Substitutions in a nanobody designed against a bacterial DsrE family protein

The surface covered by this nanobody ran from the end of a helix, across a short loop, onto neighboring strands and the edge of a second helix. It belonged to a bacterial DsrE family protein, and it mixed small, nonpolar side chains with a few charged ones. All structures and effects on binding described here came from computational prediction, and none from a laboratory measurement.

The target sequence was: MHGDKHHDHHEHHGSDDERGRKRRTTIVISRHGMGDAPAELSLKLVQSHLGLLDADDRVPYAICLYGEGVKLAVEGSAVLDELRSLAAKGARVVVCTTCLNFFGLADRLQAGAAGSMKDIVEMQWNAKRVITL

The starting nanobody was: QVQLVESGGGLVQAGGSLRLSCAASGFTVSDYIMRWYRQAPGKEREWVAAIYWNDGRTYYADSVKGRFTISRDNAKNTVYLQMNSLKPEDTAVYYCNVADYWSSPPFAEYWGQGTQVTVSA

The predicted pose of the binder on its target:
């Protein structure tokens, strides 16, 4: 007798079952842009990529930002709207605390949540696919 | 203990309006992204709307944009979904959701039990 609330259709609705894990995609962004390119182009590429994810409702399981990638989640970022929209739709936007502190940006965070490298590792390992931009 | 309790669902004619409420306890609604989801019979749960913790900016699924409004009353620790110009395809169980920003891993999610909305043609 399962005395609890019918977890079978998931009072939690976000179950970590094996089928859910098989569909998870984690996006990793380690630079202020996408690809190894001059800054203006690199930034245009990441904006295009995130904009397409948002427009098509391709909401990743997680978006992990570290290195200079943390600059994408702070005040003034060209992709702030896209990151906030994806987070609003359920993406786990994790922004490296060590990196934010190194750049003096922790008080300017405007998308996602500050998290540890342990959190980033968990987001990567809980996904079926990890895509580095 | 985190609890989310939805209310305000019911039967309404197409073109009508309903206001859903999500009373929260165990946390402060303005500290988190608060969301509404819905699930129609035989369909996957779909995101409907969200309100952002820091500036209260709102986000909507395209299917409800211009018809639904998410808001919050911080004094009552309650989130609302005002649903106008309702259509039969809005028929679903509506769920309130919050993700715990500080959990490990972050974004552990909590859900209410849902409230049924039925829109008749």
């Amino acid at each position: 007798m399962h005395g609890d609330k019918h977890h079978d259709h998931h009072e939690h609705h976000g179950s970590d079952d094996e089928r859910g894990r098989k569909r998870r995609t984690t996006i990793v962004i380690s630079r202020h842009g996408m690809g190894d390119a001059p800054a203006e182009l690199s930034l245009k590429l990441v904006q295009s990529h995130l904009g397409l994810l948002d427009a098509d409702d391709r909401v990743p399981y997680a978006i992990c930002l570290y290195g200079e990638g943390v600059k994408l989640a702070v005040e003034g970022s060209a992709v702030l709207d896209e990151l906030r929209s994806l987070a609003a739709k359920g993406a786990r936007v994790v922004v490296c605390t060590t990196c934010l502190n190194f750049f003096g940006l922790a008080d300017r965070l405007q998308a996602g949540a500050a998290g540890s490298m342990k959190d980033i590792v968990e987001m990567q390992w809980n996904a079926k696919r990890v895509i580095t931009l | 203990q985190v609890q989310l309790v939805e209310s305000g669902g019911g039967l309404v004619q197409a073109g009508g309006s309903l206001r859903l409420s999500c009373a929260a306890s165990g946390f402060t609604v303005s500290d988190y992204i608060m969301r509404w989801y819905r699930q129609a019979p035989g369909k996957e749960r779909e995101w409907v709307a969200a309100i952002y913790w820091n500036d209260g900016r709102t986000y909507y699924a395209d299917s409800v944009k211009g018809r639904f409004t998410i808001s919050r009353d911080n004094a009552k620790n309650t989130v609302y979904l005002q649903m106008n110009s309702l259509k039969p395809e809005d028929t679903a169980v509506y769920y309130c959701n919050v993700a715990d920003y500080w959990s490990s891993p972050p974004f552990a999610e909590y859900w209410g039990q849902g409230t049924q909305v039925t829109v008749s043609a």

Residues were numbered sequentially along each chain, without an antibody scheme. In the starting model, the binder's Ile33, Arg35, Trp47, Ala50, Tyr52 and Tyr59 gathered around the target helix from Arg84 to Lys89. The binder's third hypervariable loop, CDR3, covered the strands near target Arg92 and Ala113 and reached Asp119. Each variant was built from, and compared with, the best design so far, called the reference.

The first variant combined N54D, D55E and Y59S in CDR2, and it was strongly disfavored by the calculation. Binder Asn54 had hydrogen-bonded to target Gln110, Asp55 had formed a salt bridge with target Arg84, and Tyr59 had lain against target Arg84, Ser85 and Ala88. The variant could not be placed reliably. Serine probably left the helix poorly covered, although either of the other substitutions could have contributed.

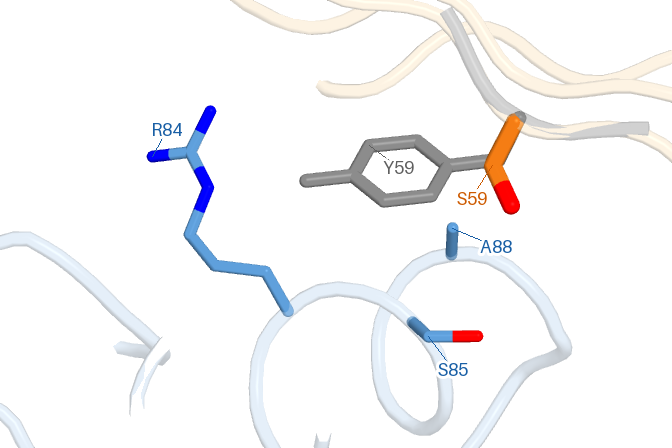
Y59S beside target Arg84, Ser85 and Ala88, with the variant laid onto the earlier pose, the old side chain gray, the new one orange and target residues blue. Dashes in these pictures mark polar contacts in a single prediction; the description keeps to bonds found in a majority of the models.

S104N, in CDR3, left predicted binding essentially unchanged. Neither serine nor asparagine made a lasting contact with the target, though the pose shifted and binder Phe107 lost touch with target Val93. The substitution was not kept.

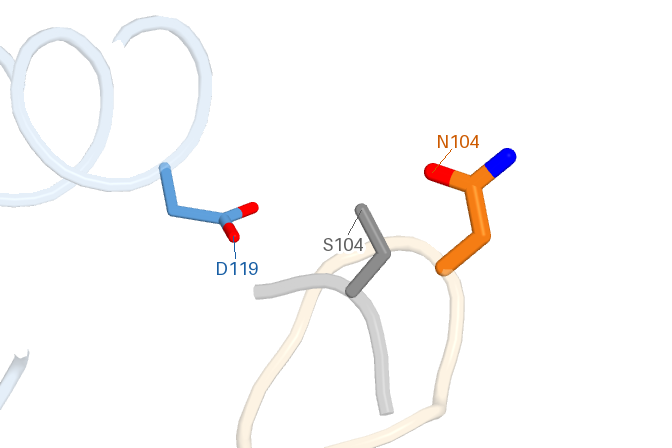
S104N, shown with target Asp119.

Together, Y52F, Y59F and P106F ranked lower than the reference. Both binder tyrosines had rested on the target helix, Tyr52 had also hydrogen-bonded to the backbone of target Gly112, and Pro106 had touched target Asp119. The variant removed two hydroxyl groups and a ring that restrains the backbone, but with no dependable pose their effects could not be separated.

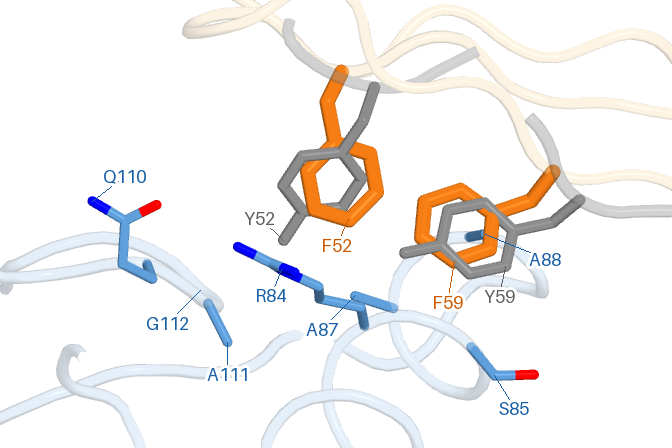
Y52F and Y59F, with target residues including Arg84, Ser85, Ala88 and Gly112.

The CDR2 combination A50M, Y52W and N54S was predicted to be very damaging. Binder Ala50 had sat against target Ala88, Tyr52 between target Arg84 and Gly112, and Asn54 beside target Gln110. No convincing complex emerged. Two larger side chains may have crowded the helix, though the change at position 54 could also have mattered.

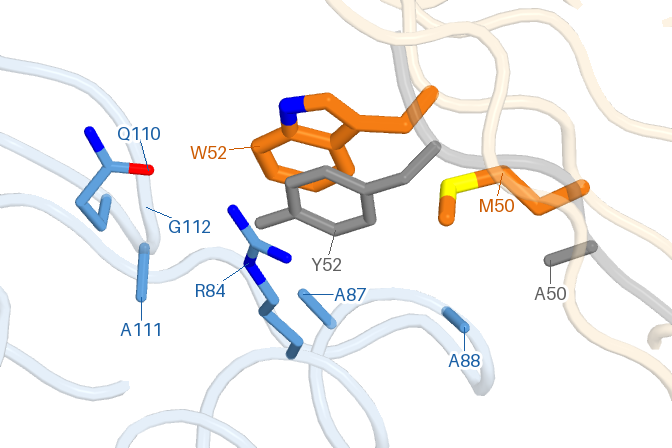
Y52W and A50M, with target residues including Arg84, Ala87, Ala88 and Gly112.

With R35K alone, in CDR1, predicted binding was sharply reduced. Binder Arg35 had hydrogen-bonded to the backbone of target Ala87 and Ala88, and the lysine variant found no settled position. The end of a helix exposes carbonyl oxygens, and arginine's broad guanidinium group can reach several at once. Since lysine kept the charge, the result suggested that reach and hydrogen-bond geometry were what counted.

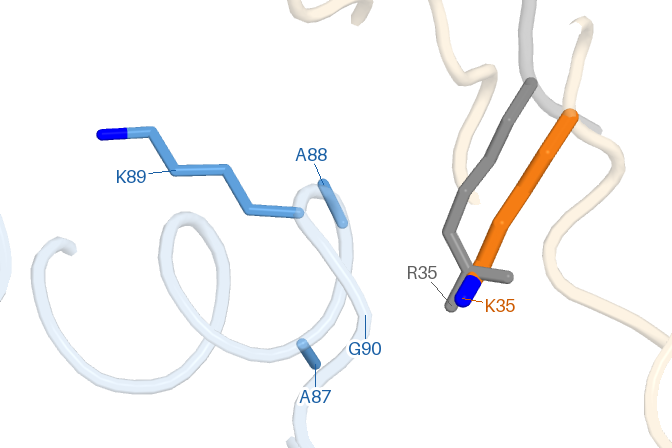
R35K, with target Ala87, Ala88, Lys89 and Gly90.

The calculation also disfavored D55F. This substitution removed the CDR2 carboxylate that had paired with target Arg84, and the binder's placement became uncertain. A hydrophobic ring was plausibly a poor replacement for that charge pair in this reference.

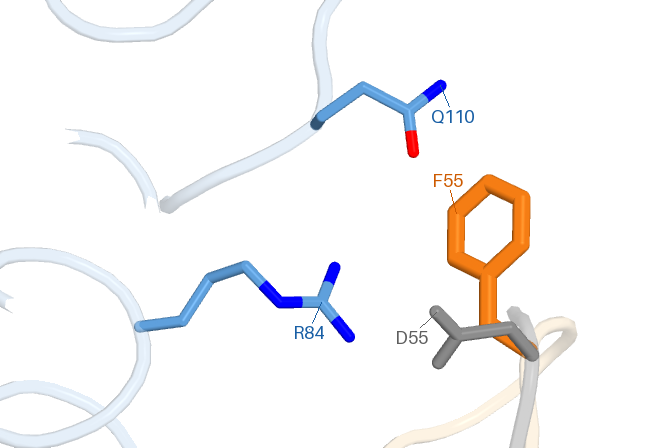
D55F near target Arg84 and Gln110, with the variant laid onto the earlier pose.

P105I was predicted to be tolerated, with no real gain. Binder Pro105 had only grazed target Asp119 and Met123, and isoleucine found no consistent partner. The pose moved, taking binder Phe107 away from target Val93 and Ala113. The starting design remained the reference.

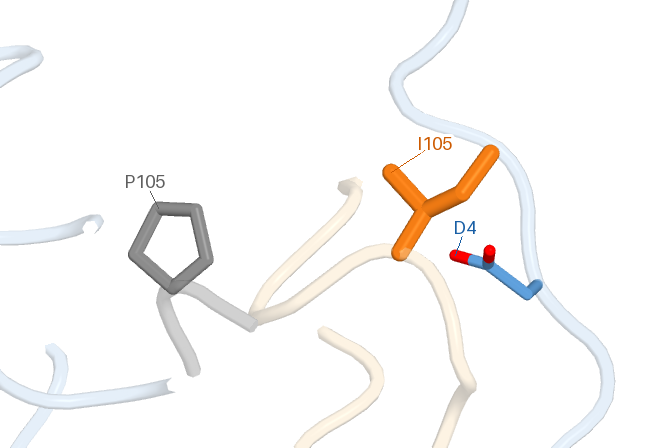
P105I and target Asp4, with the old binder laid onto the new pose.

F107W, in CDR3, ranked far higher and became the reference. Binder Phe107 had lain against target Arg92, Val93, Val94 and Ala113. In a shifted pose, tryptophan kept those neighbors and also reached target Asp119 and Met123. Its larger ring system probably spanned this largely nonpolar patch more fully, bridging the strands and the second helix.

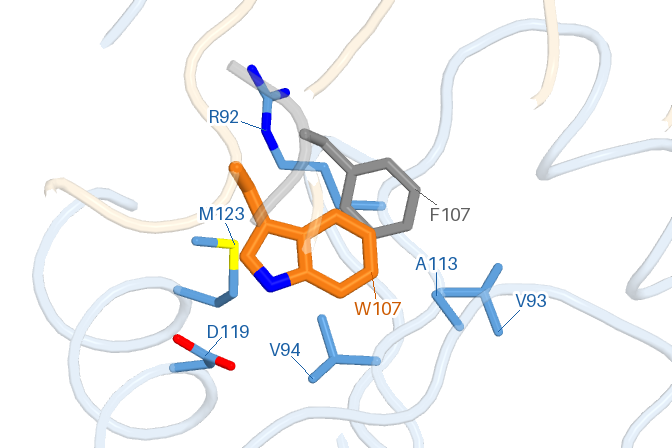
F107W, with target Arg92, Val93, Val94, Ala113, Asp119 and Met123.

On that background, S103G ranked about level with the reference and was set aside. The pose moved, but this CDR3 position had no regular contact with the target as either serine or glycine.

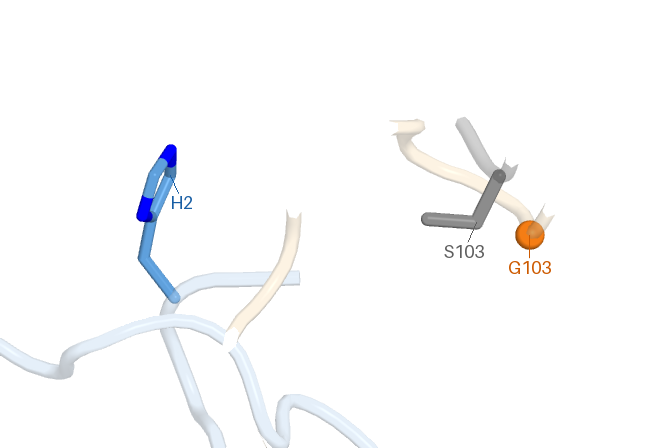
S103G, shown with target His2.

The modelled interaction got much weaker with V98S. Binder Val98, at the base of CDR3, had made no persistent target contact, so the contacts did not explain why the variant lacked a reliable pose. One possibility was that valine supported the loop from within the nanobody.

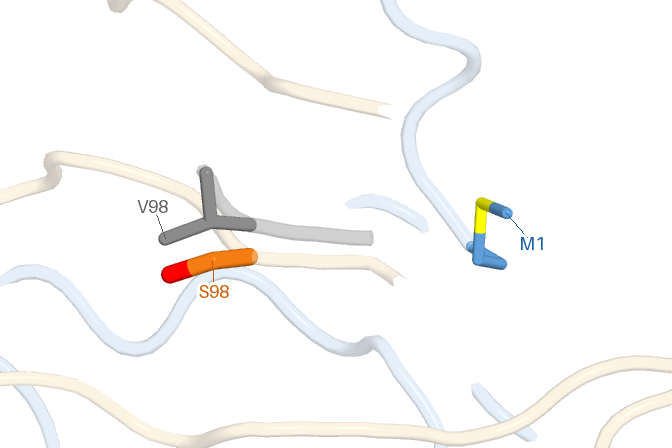
V98S, shown with target Met1.

Y52M was heavily disfavored. Binder Tyr52 had leaned on target Arg84 and hydrogen-bonded to the Gly112 backbone, whereas methionine touched target Ala88 instead. As the pose shifted, binder Asn54 lost hydrogen bonds to target Arg84 and Gln110, and Trp107 left target Val93. A flexible side chain with no hydrogen-bond donor apparently could not stand in for the polar aromatic ring.

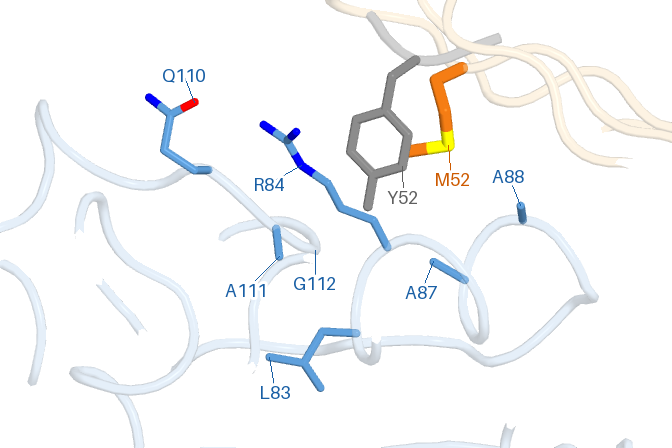
Y52M, with target residues including Arg84, Ala88, Gln110 and Gly112.

At the neighboring position, W53L greatly improved predicted binding and was carried forward with F107W. Binder Trp53 had touched target Ala111, while leucine had no stable contact. In the new pose, binder Tyr52 hydrogen-bonded to the backbone of target Arg84, and Trp107 gained both a contact with target Ala87 and a hydrogen bond to the Val93 backbone. Binder Asn54 gave up its bonds to target Arg84 and Gln110, and Trp47 its packing against target Ala88. The benefit therefore seemed indirect, as though removing a bulky ring let the nanobody settle differently.

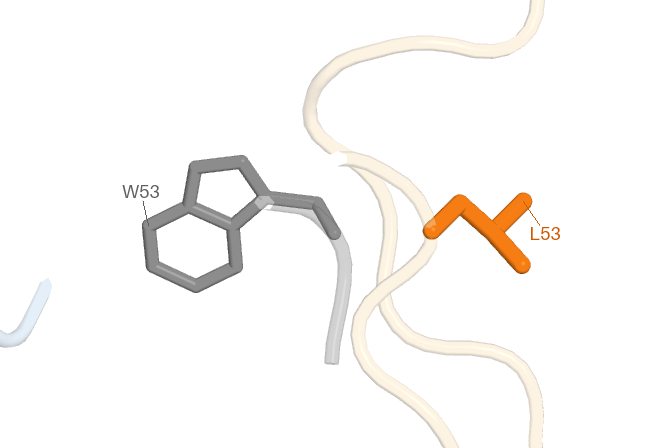
W53L, with the old binder laid onto the new pose and no target residue close enough to draw.

A variant carrying Y52D, P105R and P106F ranked far lower. Binder Asp52 formed a salt bridge with target Arg84 in place of tyrosine's packing and backbone hydrogen bond. Neither new CDR3 residue kept the prolines' contact with target Asp119, which had been slight for Pro105. Binder Trp107 lost its contacts with target Ala87 and Gly112 and its bond to Val93. Elsewhere, binder Arg57 paired with target Asp81, while binder Asp62 approached the like-charged target Asp57. The new salt bridges evidently did not offset the combined costs.

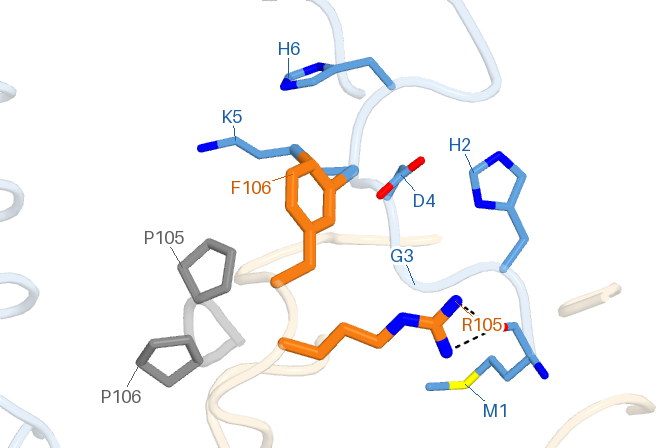
P106F and P105R near target Met1 through His6, with the old binder laid onto the new pose.

R35H, P106K and Y110G together were predicted to be severely damaging. Binder Arg35 had held the backbone of target Ala87 and Ala88, Pro106 had met target Asp119, and Tyr110 had had no steady partner. No trustworthy arrangement remained. Losing the arginine was a plausible cause, given R35K, but this variant did not isolate it.

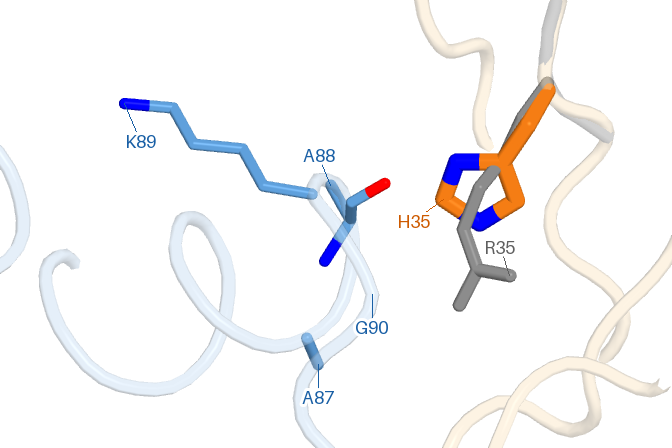
R35H beside target Ala87 through Gly90, with the variant laid onto the earlier pose.

S103G came up again on the newer reference, and predicted binding was effectively unchanged. Position 103 still did not engage the target, and other contacts were traded. Binder Tyr101 gained target Ala113, Pro106 lost target Asp119, and Trp107 exchanged its Ala87 contact and Val93 hydrogen bond for packing against target Val94 and Asp119. The reference stayed as it was.

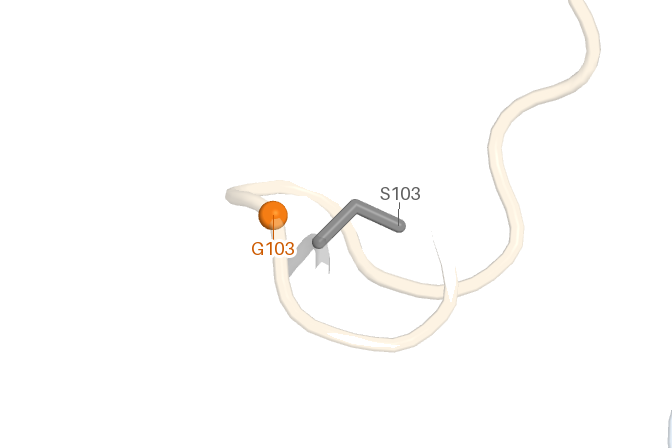
S103G, with no target residue near enough to be shown.

The CDR3 combination A99F, W102G and S103G was favored by the calculation and became the reference. Binder Ala99 had made no lasting contact, but phenylalanine lay against target Gly90 and Arg92. Positions 102 and 103 had no steady partners before or after. In the shifted pose, binder Arg35 met target Gly90, Trp47 packed against target Ala88 again, and framework Tyr37 hydrogen-bonded to the backbone of target Lys89. Binder Trp107 lost target Ala87, Gly112 and the Val93 hydrogen bond. A flat ring would suit the exposed surface at a target glycine, but the binder's new glycines might also have helped by reshaping the loop.

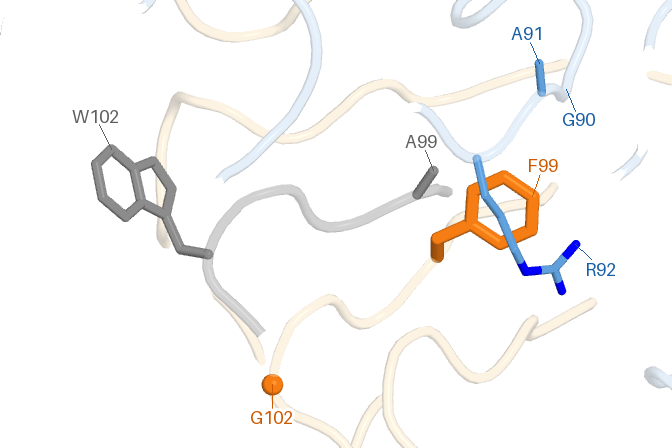
A99F and W102G, with target Gly90, Ala91 and Arg92.

With Y52W, Y101H and W107I, the modelled interaction got weaker. Binder Trp52 kept tyrosine's contacts with target Arg84, and position 101 moved from target Ala113 to pack against and hydrogen-bond with Gly112. Binder Ile107 retained target Val94, Asp119 and Met123 and bonded to Asp119 through its own backbone, but no longer covered Arg92, Val93 or Ala113. Binder Asp55 regained its salt bridge to target Arg84 as Arg57 withdrew, Pro105 reached target Thr97 and Gly115, and Tyr37 lost its bond to target Lys89. Reduced coverage at position 107 would fit the F107W result, though the three effects could not be separated.

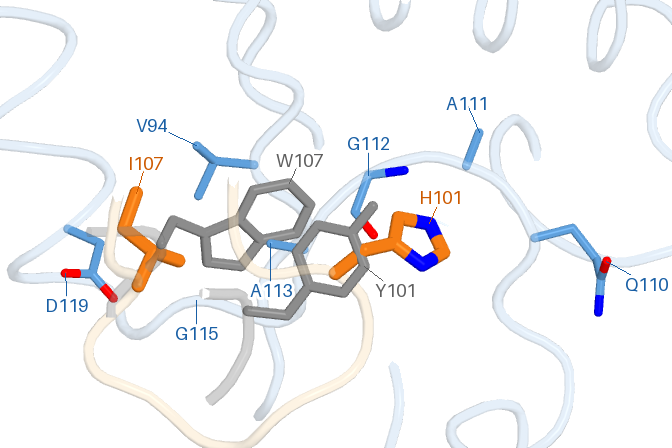
W107I and Y101H near target residues including Val94, Gly112, Ala113 and Asp119, with the old binder laid onto the new pose.

The best design overall carried W53L, A99F, W102G, S103G and F107W. It ranked far higher than the starting nanobody, and its interface was predicted with confidence.

Its sequence was: QVQLVESGGGLVQAGGSLRLSCAASGFTVSDYIMRWYRQAPGKEREWVAAIYLNDGRTYYADSVKGRFTISRDNAKNTVYLQMNSLKPEDTAVYYCNVFDYGGSPPWAEYWGQGTQVTVSA

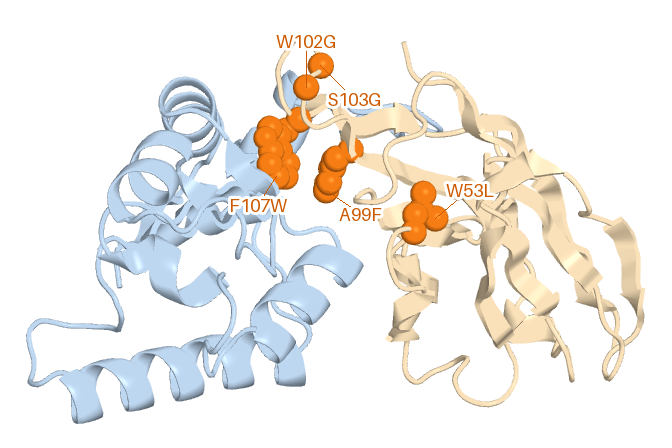
The whole final complex, with the target pale blue, the binder pale orange and the side chains that differ from the start as orange spheres.

Against this target, the predictions favored a binder that hydrogen-bonded to the backbone at the helix end and covered the nearby surface with aromatic rings. At the helix, that meant arginine at binder position 35 and a ring able to donate a hydrogen bond at 52, with Ile33, Tyr37, Trp47, Ala50 and Tyr59 completing the contact. Over the strands, they favored tryptophan at binder position 107. They also preferred leucine to tryptophan at 53, and favored phenylalanine at 99 when it came with glycines at 102 and 103. Single substitutions at 103 to 105 made little difference.

The predictions argued against lysine at binder position 35, methionine at 52, phenylalanine at 55 and serine at 98, where the original valine had no steady target contact at all. Combinations that altered Ala50, Tyr59 or Pro106 also ranked lower, without showing which substitution was responsible. Extra salt bridges did not rescue variants that gave up aromatic packing and backbone hydrogen bonds.